User: How can an antibody grip a surface where charged and polar side chains lie among small hydrophobic patches? The target is the HTH-type transcriptional regulator ImmR from Bacillota.

Target sequence: MYKRIRDLREDRDLTQKNMGEILNCSQRIYSNYECGDVDIPTQILIKLAEFHNTSVDYLLDLTDDKRPYSRKRNSST

Starting antibody Fv: VH: QVQLVESGGGVVRPGRSLRLSCAASGFTFSDHHMNWVRQAPGKGLEWVAYINKDDGTTYYRDSVKGRFTISRDDSKNTLYLQMNSLRTEDTAVYYCARGAGGTGSSWEDARGLDVWGLGTTVTVSS VL: DIVMTQSPLSLSVTPGEPASISCRSSQSLLLFENLNFLDWYLQKPGHSPQLLIYLASNRYSGVPDRFSGSGSGTEYTLKISRVEAEDVGVYYCMQNLQDLLTFGQGTKLEIK

Folding the sequences together gives this model.
């Protein structure tokens, strides 16, 4: 169980279905990541950190500091 | 032995109801998403419904939405399909199918439908 | 809904020869550059379906190594390197990327 990932989702009143829509995957796929049934792909962790405006370290319970780190500047596509 | 056993099939007239059951054994039922899949005589496989193990959210194919209800009772290790307002096109073998779940594997969520029951036959005819 | 299209729909193979079955999806099944949410199933005559391949290329437990899957995005292939009599049945691809699961039409494999 990734408690902080679940807590962040629930604190925003989002369903697992909502998260699946955001990540462009099924609710089943998201549920398995959140529950810890499978390892979360790195790209999913990055998207979750961006969506929740926090760090990967916070998501993985490696810090109590919820604030994100400074991000690299966006470049034009 | 991991096993799924369906029951409750039968012959009914259009407009009637049936309730299918799927008894699970040999694994932790509550760790798994569950599905119903059907197969009309001489036809291919058709997914019917799914229930999420974590929050109980349900999904249905459009042709059964509003008529069928998937549910589960984790204390009895049993999956259900309540089928109301049955139509002749609902005639099929109905399979109970386990979604991948449980503990320990980094790729478990992608195993699809890894355990299937033997199926129970529903015939809707006038 | 993601439409899954198989070809051929029927295949007749001499024992010991290879077989190949294609599956195409109406939308990409690729997630995050390396995860293809496509399964292969076999339904032997008179039996329930059984999982063969998951995530496009991984063999499920107990599946012989003569079965292999490949592909990415919208196009996928199941190969049997040397067909045996026990391989007779109908093969289905299925996407499980979305909440609404969809199967291909099936490919019937027969022995000549």
């Amino acid at each position: 169980m990734y408690k902080r990932i679940r807590d962040l989702r629930e604190d925003r009143d989002l369903t697992q279905k909502n998260m699946g829509e955001i990540l462009n995957c099924s609710q089943r796929i998201y549920s398995n990541y959140e529950c810890g049934d499978v390892d979360i792909p790195t790209q999913i962790l990055i998207k979750l950190a961006e969506f929740h405006n926090t760090s990967v370290d916070y998501l993985l319970d490696l810090t109590d500091d919820k604030r994100p780190y400074s991000r690299k500047r966006n470049s034009s596509t | 032995q991991v096993q799924l056993v369906e029951s409750g099939g039968g012959v009914v007239r259009p407009g009637r109801s049936l309730r299918l059951s799927c008894a699970a054994s040999g694994f932790t039922f509550s760790d798994h998403h569950m599905n119903w899949v059907r197969q009309a005589p001489g036809k291919g496989l058709e997914w019917v419904a799914y229930i999420n193990k974590d929050d109980g959210t349900t999904y249905y194919r459009d042709s059964v939405k509003g008529r069928f209800t998937i549910s589960r009772d984790d204390s009895k290790n049993t999956l259900y399909l309540q089928m109301n307002s049955l139509r002749t096109e609902d005639t099929a073998v109905y399979y109970c199918a386990r979604g991948a779940g449980g503990t320990g594997s980094s790729w478990e969520d992608a195993r699809g439908l890894d355990v299937w029951g033997l199926g129970t036959t529903v015939t809707v005819s006038s | 809904d993601i439409v899954m299209t198989q070809s051929p729909l029927s295949l007749s193979v001499t024992p010991g020869e290879p077989a190949s079955i294609s599956c195409r999806s109406s939308q990409s099944l690729l997630l995050f550059e390396n995860l293809n949410f496509l399964d292969w199933y076999l339904q032997k005559p008179g039996h329930s379906p059984q999982l063969l391949i998951y995530l496009a290329s991984n063999r499920y437990s107990g599946v012989p190594d003569r079965f292999s899957g490949s592909g990415s995005g919208t196009e996928y292939t199941l190969k049997i390197s040397r067909v045996e009599a026990e391989d007779v049945g109908v093969y289905y691809c299925m996407q499980n990327l979305q909440d609404l699961l969809t199967f291909g039409q099936g490919t019937k494999l027969e022995i000549k």

Reply: It has to cover those patches while giving buried polar groups partners to replace the water they lose. Every structure and outcome here comes from computation, with no affinity measured. Numbering is sequential along each chain.

User: What does valine in place of light-chain Phe32 do?

Reply: This CDR-L1 phenylalanine rests on target Ile44. The swap is predicted to improve binding, so the variant becomes the parent, the design on which further swaps are made. Valine contacts target Pro41, Gln43 and Ile44, suggesting that a compact, branched side chain fits this patch better than a ring.

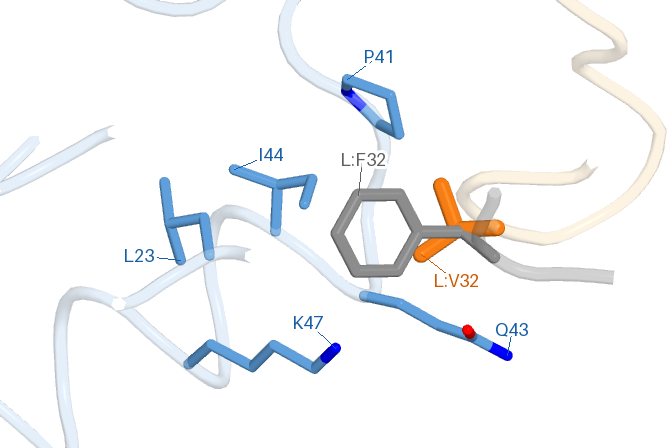
Valine (new, orange) in place of light-chain Phe32 (old, gray), with target residues including Pro41, Gln43 and Ile44 in blue. These views use one predicted model apiece and draw its polar contacts as dashes; a bond that most other predictions lack is treated as absent in the text.

User: What about glutamine in place of heavy-chain Asp54, with threonine in place of light-chain Glu33?

Reply: Asp54, in CDR-H2, makes a salt bridge to target Arg6 and a hydrogen bond to target Gln16, while Glu33, in CDR-L1, touches target Gln43. Predicted affinity is lower, and the parent stays. Threonine hydrogen-bonds to Gln43, but glutamine only grazes the target. The lost salt bridge is a plausible cause, though this round isolates neither swap.

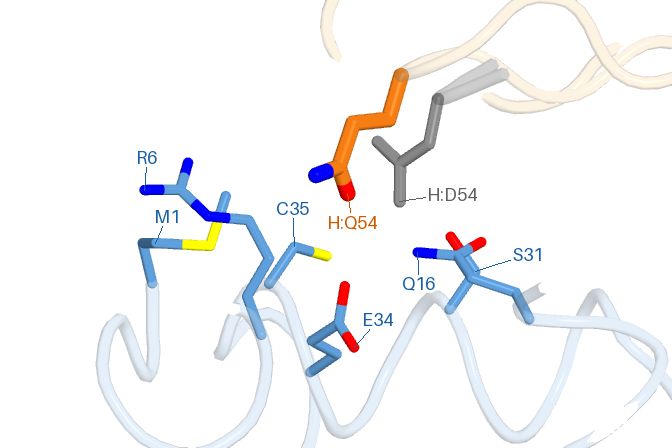
Glutamine in place of heavy-chain Asp54, with target Arg6, Gln16 and Glu34.

User: And alanine in place of heavy-chain Tyr50?

Reply: This CDR-H2 ring lies against target Arg28. Its removal is predicted to be tolerated, with no gain to carry forward. Alanine makes no lasting contact, so the ring's packing seems dispensable.

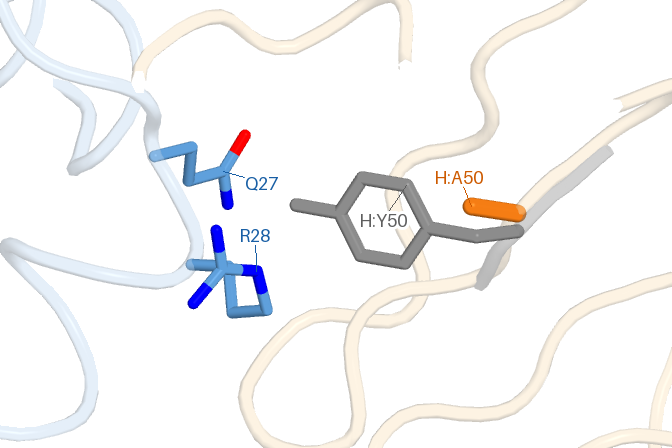
Alanine in place of heavy-chain Tyr50, with target Gln27 and Arg28.

User: How do tryptophan in place of light-chain Glu33 and tyrosine in place of light-chain Phe37 fare together?

Reply: In CDR-L1, Glu33 touches target Gln43 and Phe37 touches target Ile29. The pair is predicted to be harmful and is dropped. Both contacts persist and tyrosine adds a hydrogen bond to target Tyr33, while heavy-chain Asp109 leaves target Val38. None of this clearly explains the result.

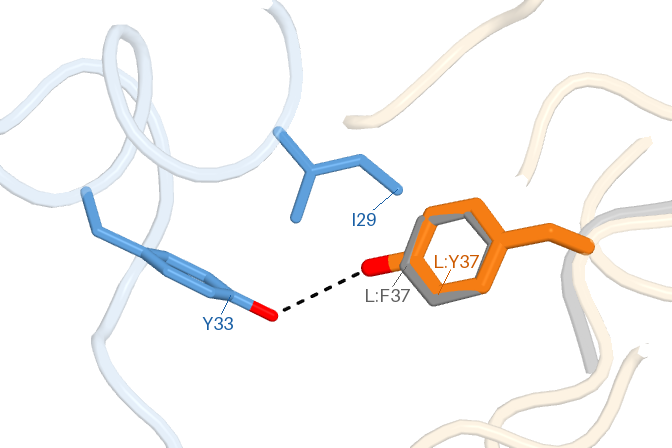
Tyrosine in place of light-chain Phe37, with target Ile29 and Tyr33.

User: What happens with isoleucine in place of light-chain Leu31?

Reply: This CDR-L1 leucine sits against target Cys25. The variant is expected to be a weaker binder and is set aside. Isoleucine still touches Cys25, so the contacts show no cause; branching nearer the backbone may suit the loop less well.

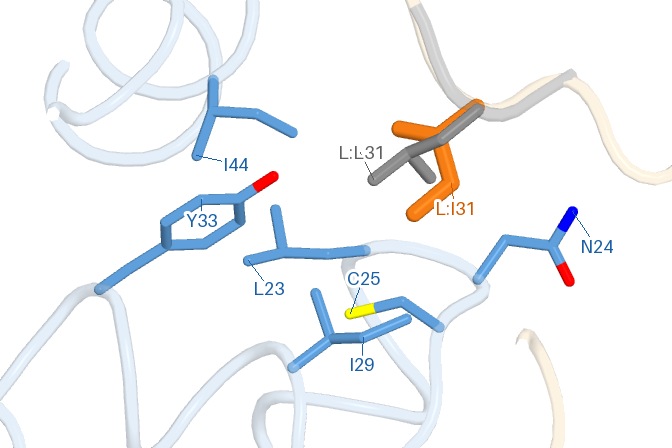
Isoleucine in place of light-chain Leu31, with target Cys25, Ile29 and Ile44.

User: And leucine in place of heavy-chain Ala110?

Reply: This CDR-H3 alanine only brushes target Arg28, Asn32 and Val38. Leucine is predicted to impair binding, so alanine stays. The larger side chain meets Val38, but heavy-chain Asp109 loses its contact there, which may reflect crowding.

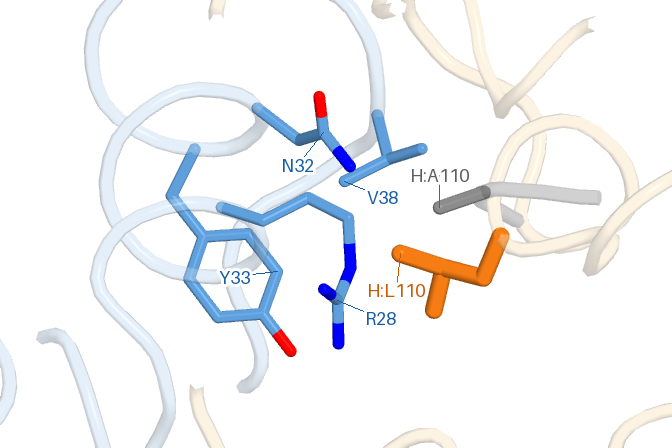
Leucine in place of heavy-chain Ala110, with target Arg28, Asn32 and Val38.

User: What about glutamate in place of heavy-chain Gly99?

Reply: This CDR-H3 glycine has no consistent target contact. Predicted affinity is higher, and glutamate joins the parent. It lies against target Arg28 and forms a salt bridge, probably compensating a positive charge that the antibody partly buries.

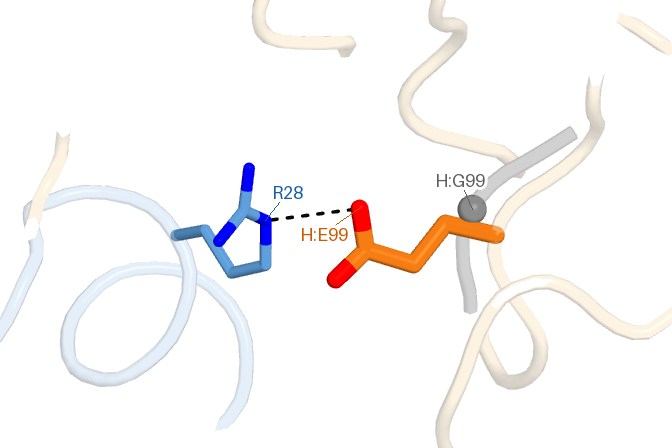
Glutamate in place of heavy-chain Gly99, with target Arg28.

User: How does arginine in place of heavy-chain Tyr50 compare?

Reply: The tyrosine still leans on target Arg28. This swap is predicted to be severely damaging and is discarded. It sets a positive charge beside Arg28, and heavy-chain Asp54 loses its bonds to target Arg6 and Gln16. Since alanine is tolerated in the earlier parent, repulsion is a likelier cause than loss of the ring.

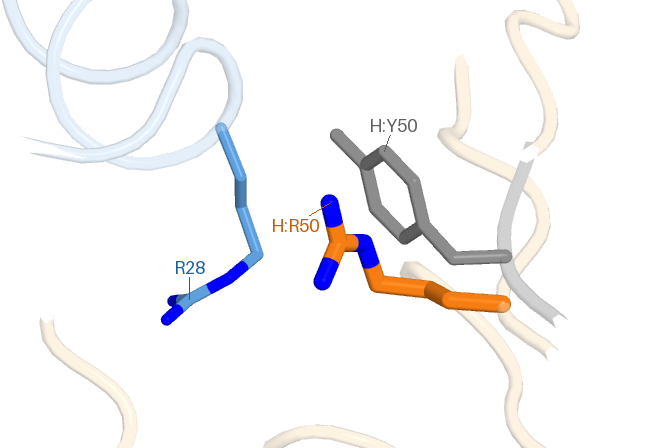
Arginine in place of heavy-chain Tyr50, with target Arg28.

User: And histidine in place of light-chain Asn96?

Reply: In the parent, this CDR-L3 asparagine skims target Ser26, Arg28 and Ile29. Histidine is predicted to be harmless but no better, and is not kept. Its backbone hydrogen-bonds to Ser26, while gains and losses elsewhere may cancel out.

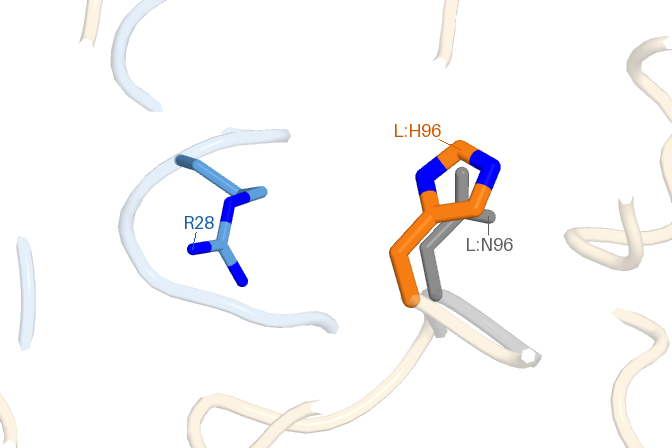
Histidine in place of light-chain Asn96, with target Arg28.

User: What of isoleucine in place of both light-chain Leu31 and Leu35?

Reply: Leu31 now contacts target Cys25 and Ile44, and Leu35, also in CDR-L1, contacts target Pro41. Predicted affinity is lower, so both leucines remain. The Cys25 and Pro41 contacts survive, but position 31 no longer reaches Ile44. That swap could account for the drop, given its earlier result; the effect at position 35 is unresolved.

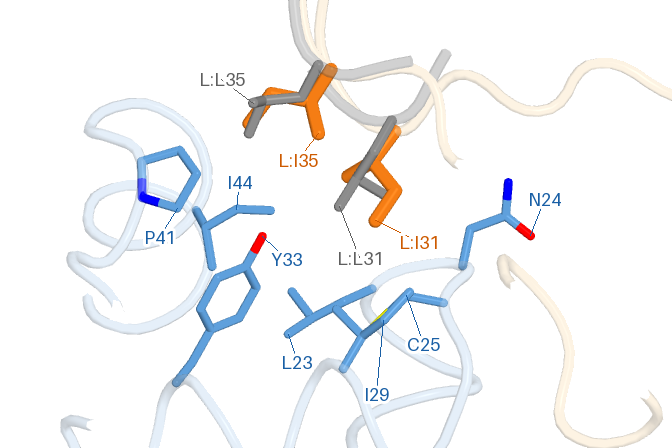
Isoleucine in place of light-chain Leu31 and Leu35, with target Cys25, Pro41 and Ile44.

User: What does glycine in place of light-chain Glu33 do?

Reply: Here the glutamate makes only glancing contact with target Gln43. Glycine is predicted to impair binding and is left out. It too grazes Gln43, but light-chain Leu31 slips off target Ile44, perhaps because glycine loosens the loop.

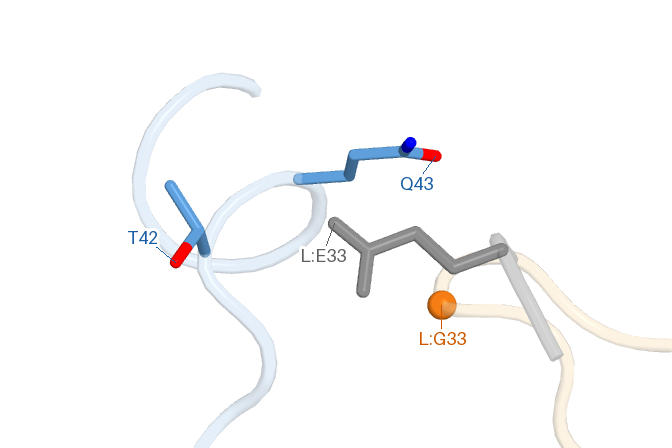
Glycine in place of light-chain Glu33, with target Thr42 and Gln43.

User: And valine in place of light-chain Leu97, with serine in place of light-chain Asp99?

Reply: In CDR-L3, Leu97 touches target Cys25 and hydrogen-bonds through its backbone to target Ser26. Asp99 forms a salt bridge with target Lys17, rests on Ser26 and bonds to the backbone of target Gln27. The variant is expected to be a far weaker binder and is dropped. Its position on the target cannot be modelled reliably, so new contacts are unknown. The pair may remove an anchor, though either swap could be responsible.

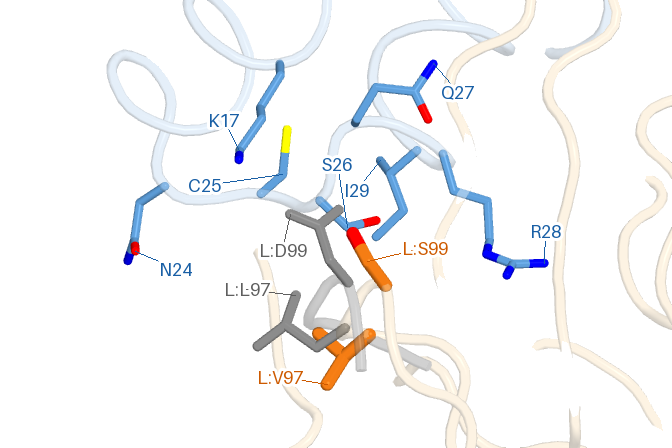
Valine in place of light-chain Leu97 and serine in place of light-chain Asp99, with target Lys17, Cys25, Ser26 and Gln27.

User: How about proline in place of light-chain Glu33?

Reply: Again, the glutamate just brushes target Gln43. Predicted affinity is about unchanged, and the parent stands. Proline settles against Gln43. Set beside glycine, this suggests that loop restraint matters more here than charge.

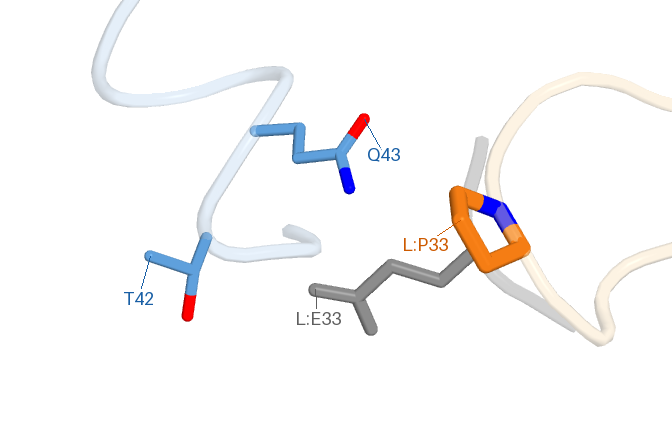
Proline in place of light-chain Glu33, with target Thr42 and Gln43.

User: What follows from glutamine in place of heavy-chain Asp54, with histidine in place of heavy-chain Asp55?

Reply: Asp54 bonds to target Arg6 and Gln16, and its neighbour Asp55 hydrogen-bonds to target Gln27. Predicted affinity is far lower, so both aspartates stay. The replacements scarcely reach the target and those bonds vanish. Losing this polar network probably matters, but each swap's share is unknown.

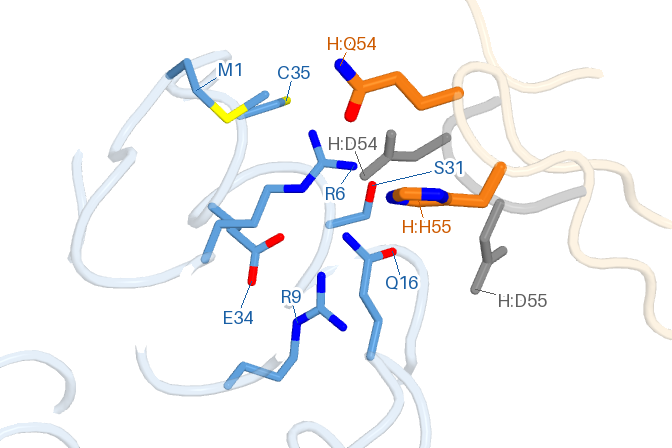
Glutamine in place of heavy-chain Asp54 and histidine in place of heavy-chain Asp55, with target Arg6, Gln16 and Glu34.

User: And isoleucine in place of heavy-chain Gly101, with tyrosine in place of heavy-chain Arg111?

Reply: In CDR-H3, Gly101 has no stable contact, while Arg111 lies on target Val38. Together the swaps are predicted to be advantageous, and both enter the parent. Isoleucine meets target Asp37 and tyrosine keeps the Val38 contact. Heavy-chain Gly102 gains a backbone-to-backbone hydrogen bond with Asp37, and heavy-chain Trp107 covers Asp37 and Val38. The loop seems to seat more closely, though neither swap can be credited alone.

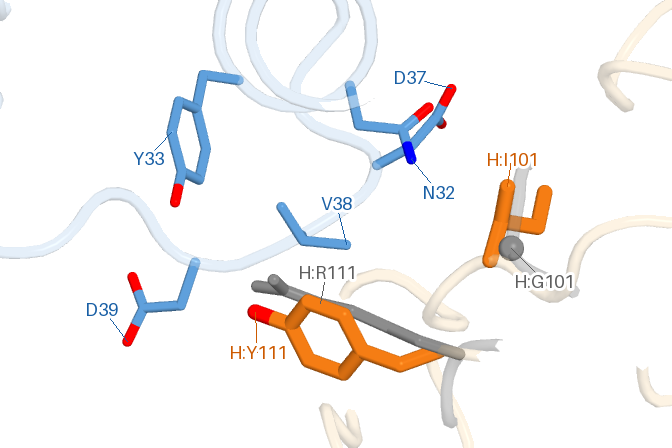
Isoleucine in place of heavy-chain Gly101 and tyrosine in place of heavy-chain Arg111, with target Asp37, Val38 and Asp39.

User: On this parent, what does isoleucine in place of light-chain Leu31 do?

Reply: Leucine still contacts target Cys25. The swap is again predicted to be harmful and is not kept. Isoleucine retains that contact, so a preference for leucine's shape remains an inference.

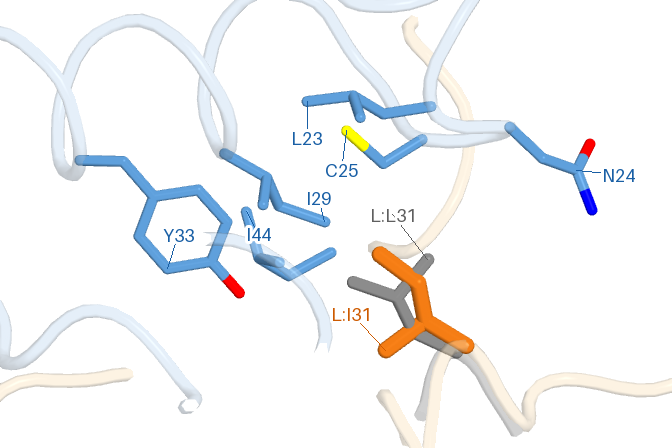
Isoleucine in place of light-chain Leu31, with target Leu23, Cys25 and Ile29.

User: Which design ranks highest, and what does this target want?

Reply: The best combines light-chain Val32 with heavy-chain Glu99, Ile101 and Tyr111, and its predicted affinity is far higher than that of the start.

Its sequence: VH: QVQLVESGGGVVRPGRSLRLSCAASGFTFSDHHMNWVRQAPGKGLEWVAYINKDDGTTYYRDSVKGRFTISRDDSKNTLYLQMNSLRTEDTAVYYCAREAIGTGSSWEDAYGLDVWGLGTTVTVSS VL: DIVMTQSPLSLSVTPGEPASISCRSSQSLLLVENLNFLDWYLQKPGHSPQLLIYLASNRYSGVPDRFSGSGSGTEYTLKISRVEAEDVGVYYCMQNLQDLLTFGQGTKLEIK

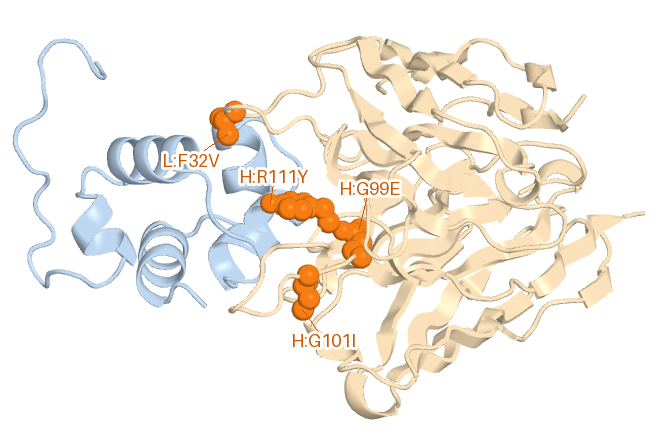
The whole complex, with the target pale blue, the binder pale orange and side chains that differ from the start as orange spheres.

The predictions favor acidic partners for the target's arginines: heavy-chain Glu99 for Arg28 and, less directly tested, heavy-chain Asp54 for Arg6. They favor compact, hydrophobic light-chain Val32 against target Pro41 and Ile44, light-chain Leu31 against target Cys25, and the aliphatic and aromatic pairing of heavy-chain Ile101 and Tyr111 along target Asp37 and Val38. Paired swaps also support retaining heavy-chain Asp55 and light-chain Leu97 and Asp99, which hydrogen-bond around target Ser26 and Gln27.

They disfavor positive charge at heavy-chain position 50, leucine's bulk at heavy-chain position 110, isoleucine at light-chain position 31 and glycine at light-chain position 33.